Scientist: The target is a response regulator receiver domain protein from an unclassified Bacteriovorax: MIFSRPFRIVIIDDDESILNLLWKYLSQISGDEITFSAFTEPEEAMAFVEQHQVHIVITDLHLEDRNGADIITRCLKMEKGIQVIALSGDDRLLTAIDCFNRGAKYFLNKPVDKEAFQETIKSCVDFLDLWHKLLKNKLSSQSSRSKNEEEDKEKKEELALN

The starting minibinder is: QSVKEKMIDAIIKLAEKAINEFENSGGDKDNKVAKFLVGILKQLAKLLKESKASEYSLQELAEKRTMADQAAVILKILAQ

Here is the predicted structure of the unmutated complex.
Amino acid sequence: MIFSRPFRIVIIDDDESILNLLWKYLSQISGDEITFSAFTEPEEAMAFVEQHQVHIVITDLHLEDRNGADIITRCLKMEKGIQVIALSGDDRLLTAIDCFNRGAKYFLNKPVDKEAFQETIKSCVDFLDLWHKLLKNKLSSQSSRSKNEEEDKEKKEELALN
Amino acid sequence: QSVKEKMIDAIIKLAEKAINEFENSGGDKDNKVAKFLVGILKQLAKLLKESKASEYSLQELAEKRTMADQAAVILKILAQ
Repeated sequence: MIFSRPFRIVIIDDDESILNLLWKYLSQISGDEITFSAFTEPEEAMAFVEQHQVHIVITDLHLEDRNGADIITRCLKMEKGIQVIALSGDDRLLTAIDCFNRGAKYFLNKPVDKEAFQETIKSCVDFLDLWHKLLKNKLSSQSSRSKNEEEDKEKKEELALN
Repeated sequence: QSVKEKMIDAIIKLAEKAINEFENSGGDKDNKVAKFLVGILKQLAKLLKESKASEYSLQELAEKRTMADQAAVILKILAQ
């Protein structure tokens, strides 16, 4: 089922030290079934994203032979509901604007702050959990009305619109 | 046209496209999840049409776009 655990996160950065750091931060998130895959080569990463259900992509913008902003555009064109987080050592507003125009959900500056990164990932995971809860009793039949379904819809609507 | 205005327009277009594609599909229009998602997308589009761009940060608009994208993916699945 789309948006069900385990959630798969892909990390793309040609700097292995950044990949190792982010891997450490991701491994400290407890209570969730989350898998990680790290790539220094963007085309290997994109082949993996195409072949698997990937829920979150974290990409550096300055990859050696390719503009990492293209990764954002490619993920959104797959129409799989992928949440994209852009990482940049460039803190100019125009860089963040370009990422958001391409459909990135979050933009984080390097050096990556541990708490900001983990809060960002938790936000993405919480959003997936909300969609999963919505879908768990709907995909195969017309639902009869129930108070629990109405409460769930109200909670998701409030969160999504806030 | 400002960047925030362009993002708002893009979110409205995304929401309206997703609704239209679902409504023109063979999907079950009485499905409660589909009705909920169509409702959310309509409410989002209405909110953004009635709002000024200055009321939102870029981050808030990015989150709304992502929510609309994911709702659209689910509607596309339900159209089949």

Where do they meet?

Colleague: The binder's third helix lies across target Phe100, Asn101 and Lys105 and an aromatic patch of target Phe3, Phe127 and Trp131, with the other helices contributing alongside. All structures and outcomes here are computed predictions, untested by experiment.

Scientist: The starting binder is our reference. What does mutating its Ala62 to Glu do?

Colleague: Computed binding goes down sharply. This third-helix alanine rests against target Phe100 and Lys105, and the mutant has no reliable placement. Glutamate could attract the lysine, but probably lacks room.

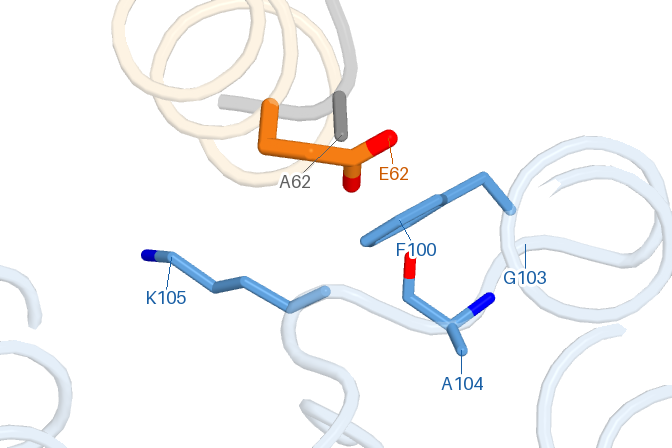
Ala62 to Glu near target Phe100 and Lys105, with the old side chain gray, the new one orange and target residues blue. These views use one predicted model apiece and draw its polar contacts as dashes; the text follows the consensus of the predictions, so the two can differ.

Scientist: What about Val33 to Trp, Gln43 to Phe and Gln70 to Tyr together?

Colleague: Predicted binding is greatly reduced. On the second helix, Val33 touches target Lys138 and Gln43 grazes target Glu157. Gln70, on the third, sits in the aromatic patch. Three new rings may crowd the interface, but the resulting arrangement is uncertain and no single mutation can be blamed.

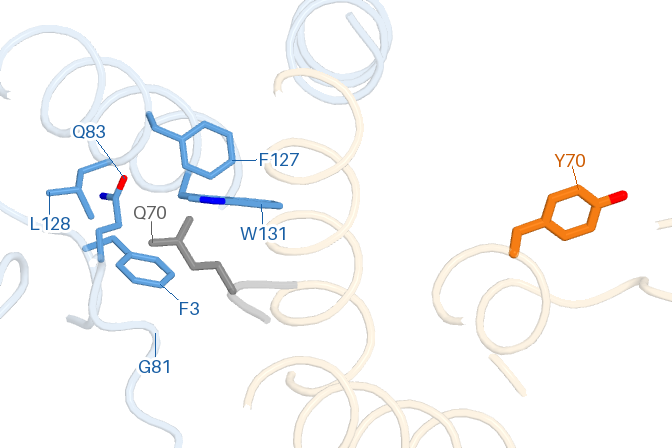
Gln70 to Tyr, overlaid on the earlier pose, near target Phe3, Phe127 and Trp131.

Scientist: And Arg65 to Ala?

Colleague: Computed binding falls steeply, leaving no dependable complex. From the third helix, arginine hydrogen-bonds to the backbone of target Phe100 and Asn101. Alanine's side chain has neither the reach nor the donor groups, which likely explains the loss.

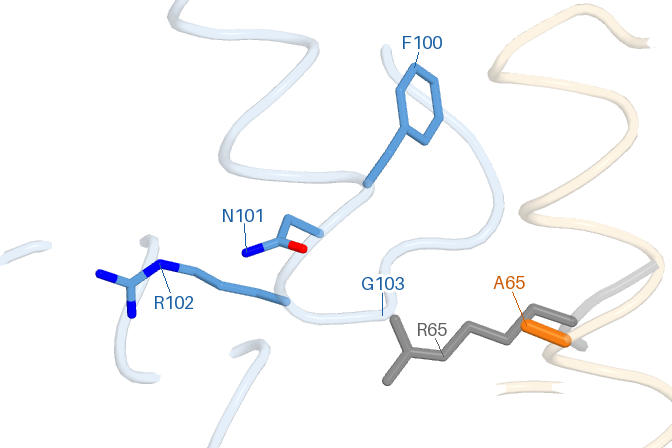
Arg65 to Ala near target Phe100, Asn101 and Gly103.

Scientist: How does Ala62 to Val fare?

Colleague: Predicted binding is much reduced, and the binder's position becomes unclear. Valine is uncharged and only modestly larger, so together with the glutamate result, this suggests very little space against target Phe100 and Lys105.

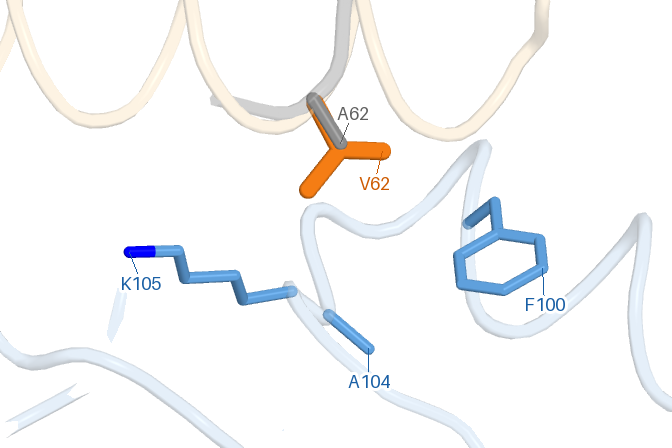
Ala62 to Val beside target Phe100, Ala104 and Lys105.

Scientist: What happens with Gln70 to Glu?

Colleague: Computed binding goes far down, with no convincing fit. Glutamine hydrogen-bonds to target Trp131 and the backbone of target Gly81. Glutamate has a similar shape, but cannot donate to a backbone carbonyl and would presumably bury a charge among aromatic rings.

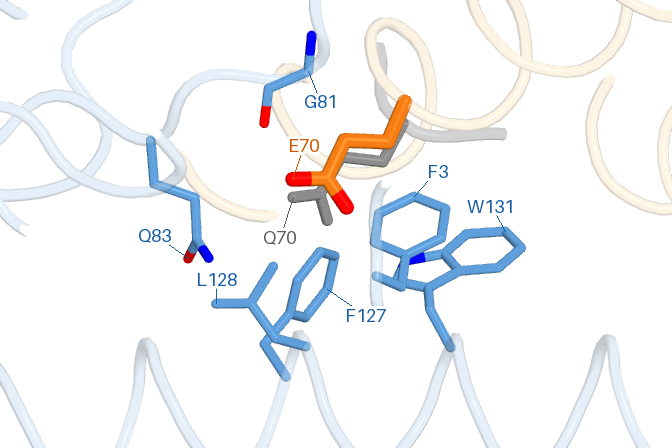
Gln70 to Glu near target Gly81, Phe127 and Trp131.

Scientist: And Met67 to Asn?

Colleague: Predicted binding is improved, making this the reference. The third-helix methionine lies against target Phe127 and Ala160. Asparagine keeps the former contact and hydrogen-bonds to the backbone of target Leu161. Binder Phe36 also gains contact with target Glu158 and Leu161, and binder Gln43 bonds to target Asn162. A short amide may suit the backbone at the target's C-terminal end.

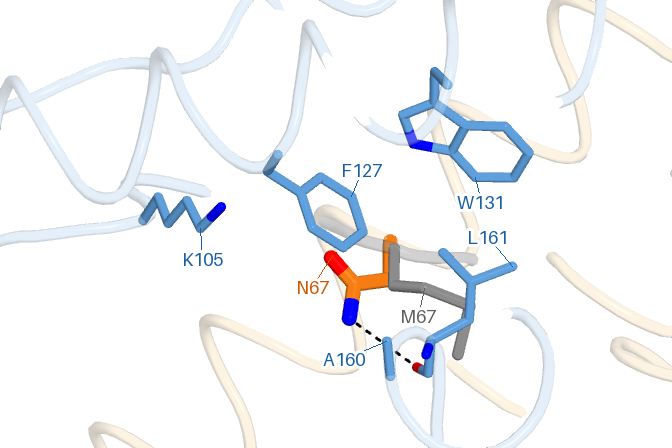
Met67 to Asn near target Phe127, Ala160 and Leu161.

Scientist: What does Thr66 to Ser do next door?

Colleague: Computed binding goes up, and serine is carried forward. Threonine only rests against target Lys105, whereas serine also hydrogen-bonds to it and touches target Phe127. Losing the methyl may free the hydroxyl to orient better. Binder Phe36 and Ile40 now meet target Lys156, while the previous trial's new Phe36 and Gln43 contacts disappear.

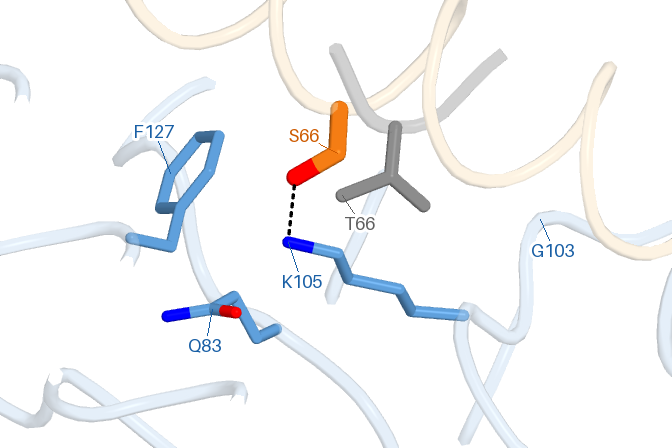
Thr66 to Ser beside target Lys105 and Phe127.

Scientist: How about combining Val33 to Gln, Leu58 to Phe and Gln70 to Met?

Colleague: Predicted binding is improved, and all three join the reference. Val33 by now touches target Leu139; glutamine also reaches target Leu135 and Lys138. On the third helix, Phe58 keeps leucine's partners, target Ile97 and Phe100, while Met70 keeps glutamine's place in the aromatic patch. A broader ring and a flexible, nonpolar chain may cover these greasy surfaces better, but the trial cannot apportion credit.

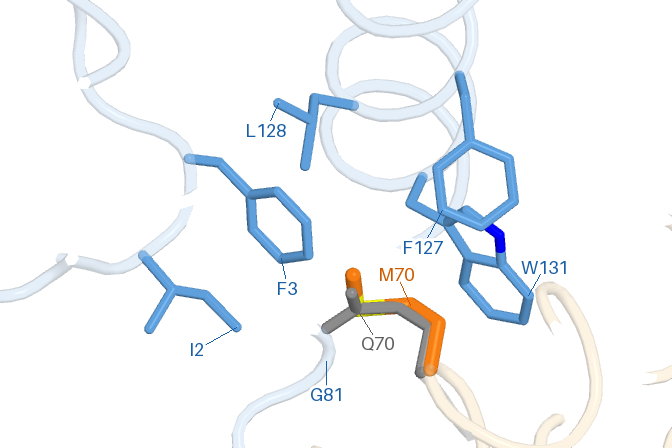
Gln70 to Met among target Phe3, Phe127 and Trp131.

Scientist: What comes of Lys6 to Gln?

Colleague: Predicted binding is essentially unchanged, so the reference stays. Either side chain on the first helix only brushes target Asn101, suggesting a peripheral position.

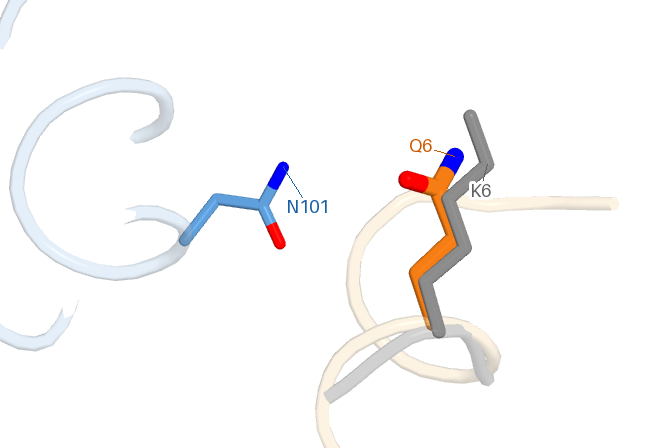
Lys6 to Gln near target Asn101.

Scientist: And Ala72 to Gln?

Colleague: Computed binding holds about level, and alanine stays. It has no lasting target contact, and glutamine merely grazes target Glu79, apparently too little to matter.

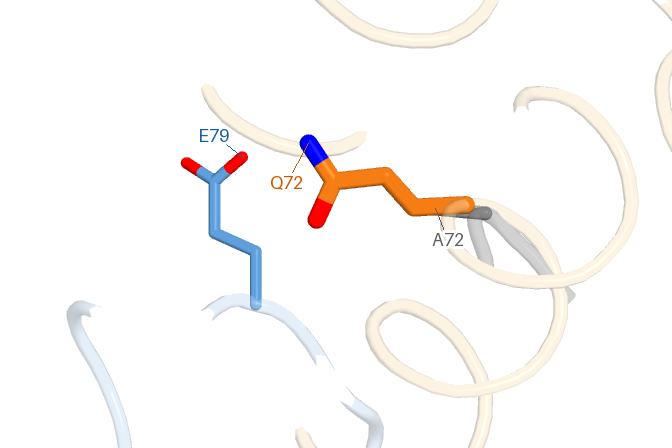
Ala72 to Gln near target Glu79.

Scientist: What about Leu37 to Ala?

Colleague: Predicted binding is about the same, and the reference keeps leucine. This second-helix residue leans on target Trp131, a contact alanine loses. Perhaps the third helix covers that ring well enough already.

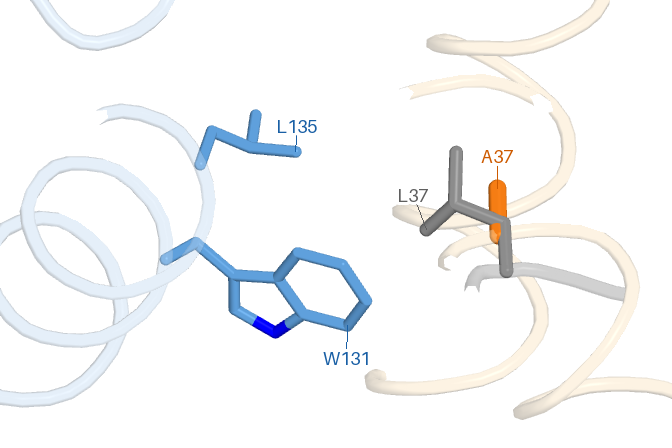
Leu37 to Ala near target Trp131 and Leu135.

Scientist: How do Ala10 to Gln, Glu63 to Asp and Ser66 to Met fare together?

Colleague: Computed binding goes down heavily, with no trustworthy placement. Ala10, on the first helix, has no regular target partner, and Glu63 only skims target Lys105, Tyr106 and Asn162. Methionine cannot keep serine's hydrogen bond to target Lys105, but this trial isolates no cause.

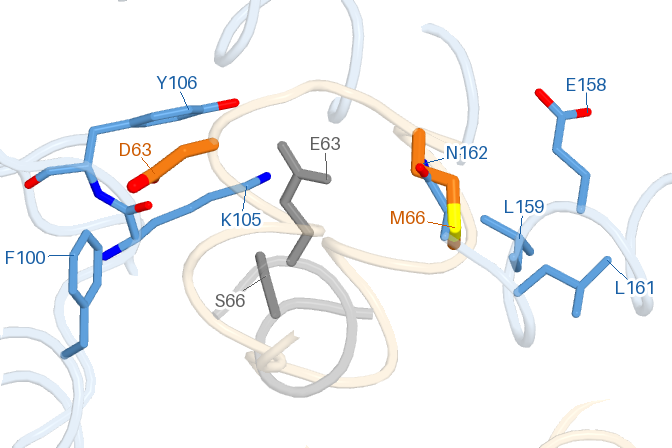
Ser66 to Met and Glu63 to Asp, overlaid on the earlier pose, near target Lys105, Tyr106 and Asn162.

Scientist: And Lys64 to Ser?

Colleague: Predicted binding is strongly reduced, and the complex becomes uncertain. Lysine extends from the third helix to hydrogen-bond with the backbone of target Ala160, Leu161 and Asn162. Serine is probably too short to hold that chain end, and it lacks the positive charge.

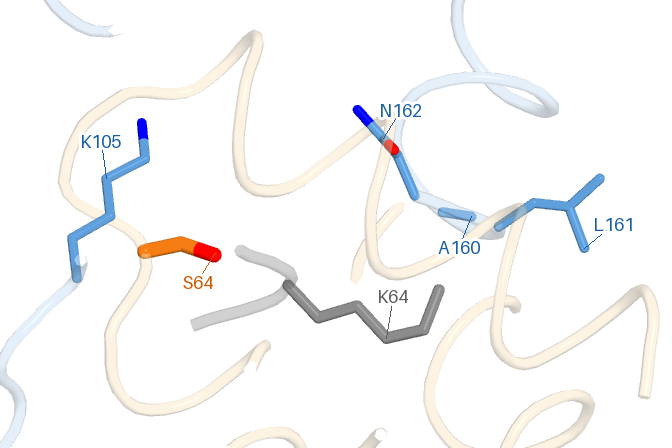
Lys64 to Ser, overlaid on the earlier pose, near target Ala160, Leu161 and Asn162.

Scientist: What about Gly39 to Asp, Ser66 to Met and Ile77 to Glu?

Colleague: Computed binding is roughly unchanged, so none is kept. Asp39, on the second helix, forms a salt bridge with target Lys156, which glycine hardly reaches. Met66 loses serine's hydrogen bond but adds contact with target Ile82 and Gln83. Position 77 has no steady partner either way. Methionine can therefore fit in this company, though gains and losses may cancel.

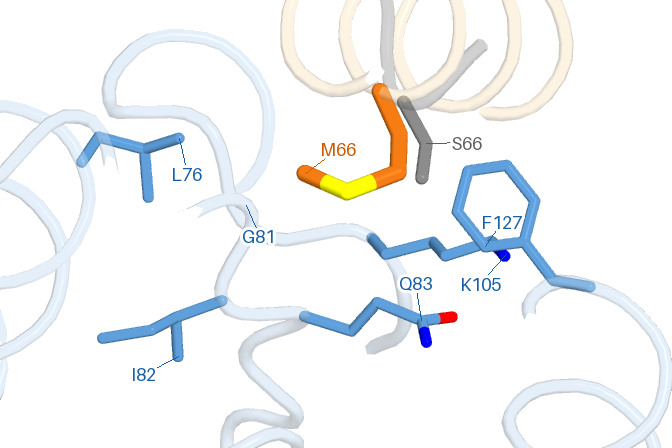
Ser66 to Met near target Ile82, Gln83, Lys105 and Phe127.

Scientist: What does Arg65 to Tyr do?

Colleague: Predicted binding is greatly reduced, without a credible pose. The reference's arginine bonds to the backbone of target Asn101 and lies against target Gly103. Since alanine also fares badly, bulk alone seems no substitute for arginine's flexible reach and charged donor group.

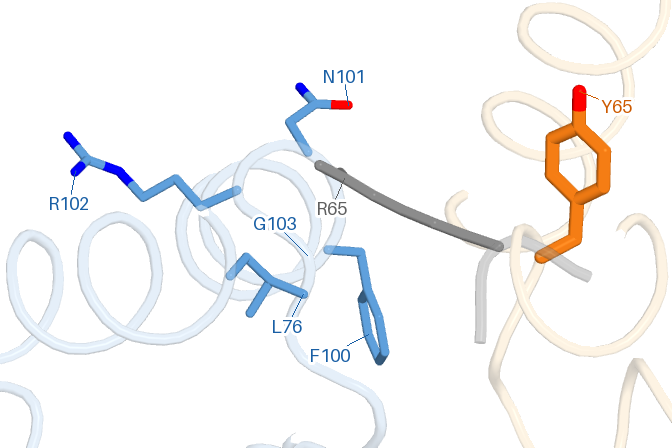
Arg65 to Tyr near target Phe100, Asn101 and Gly103.

Scientist: And Met70 to Lys?

Colleague: Computed binding drops a long way, and no clear arrangement emerges. Methionine nestles against target Phe3, Phe127 and Trp131. Lysine is similarly long, but as with glutamate earlier, taking its charge out of water probably costs too much.

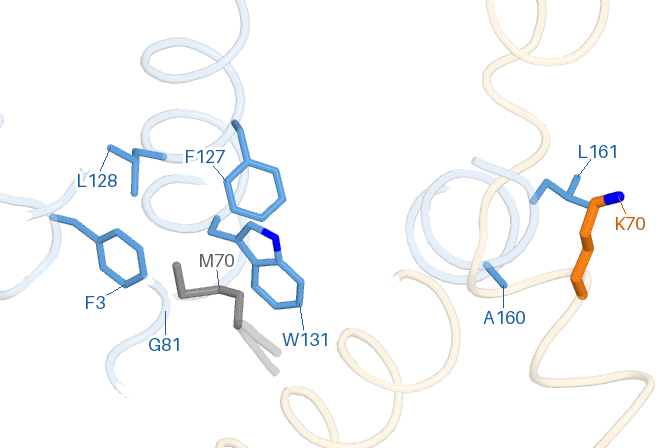
Met70 to Lys, overlaid on the earlier pose, among target Phe3, Phe127 and Trp131.

Scientist: What happens with Ala10 to Gln, Ser66 to Met and Ala72 to Gln?

Colleague: Predicted binding is severely reduced, with no reliable structure. Neither alanine steadily touches the target, and Ser66's bond to target Lys105 is dispensable in another combination, so contacts don't explain it. Both trials containing Gln10 fare badly, hinting that it disturbs the binder's own packing, but both also contain Met66.

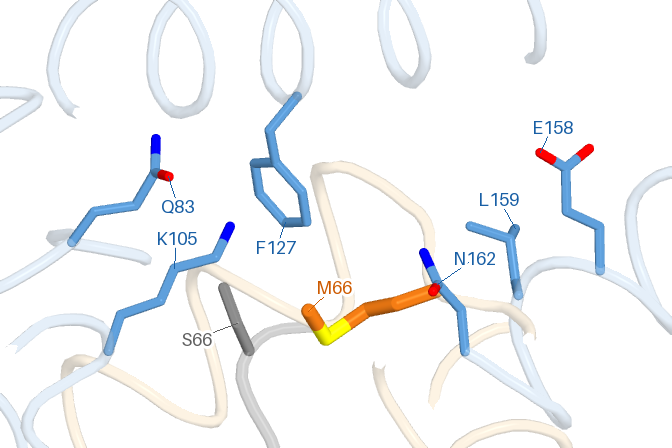
Ser66 to Met, overlaid on the earlier pose, near target Gln83, Lys105 and Phe127.

Scientist: Which design is best overall?

Colleague: The reference carrying Val33 to Gln, Leu58 to Phe, Thr66 to Ser, Met67 to Asn and Gln70 to Met. Its predicted binding is greatly improved over the start, and its interface is confidently modelled. Its sequence is: QSVKEKMIDAIIKLAEKAINEFENSGGDKDNKQAKFLVGILKQLAKLLKESKASEYSFQELAEKRSNADMAAVILKILAQ

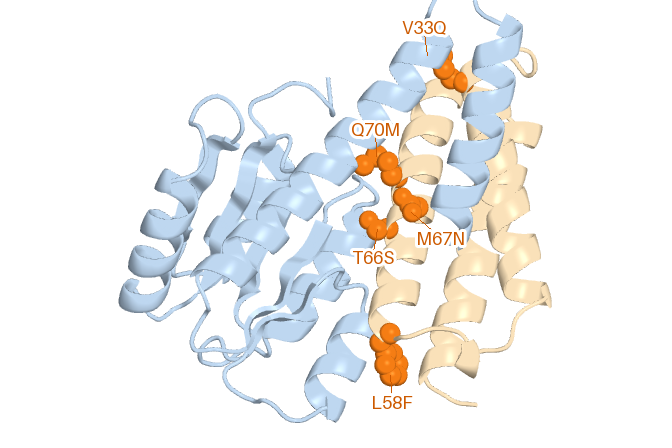
The final complex, with the target pale blue, the binder pale orange and side chains that differ from the start as orange spheres.

Scientist: So what does this target want from a binder?

Colleague: The predictions favor a third helix combining nonpolar packing with hydrogen bonds. Binder position 62 needs to be small, while long, positive Arg65 and Lys64 reach the target's backbone. Short polar residues suit 66 and 67, which in the final design bond to target Lys105 and Trp131, respectively. Uncharged Met70 occupies the aromatic patch and is favored as a set with Phe58 and Gln33.

Binder positions 6, 37 and 72 each tolerate the mutation tried. The predictions argue against enlarging Ala62, giving up Lys64 or Arg65, placing either charge at 70 and, less certainly, enlarging Ala10.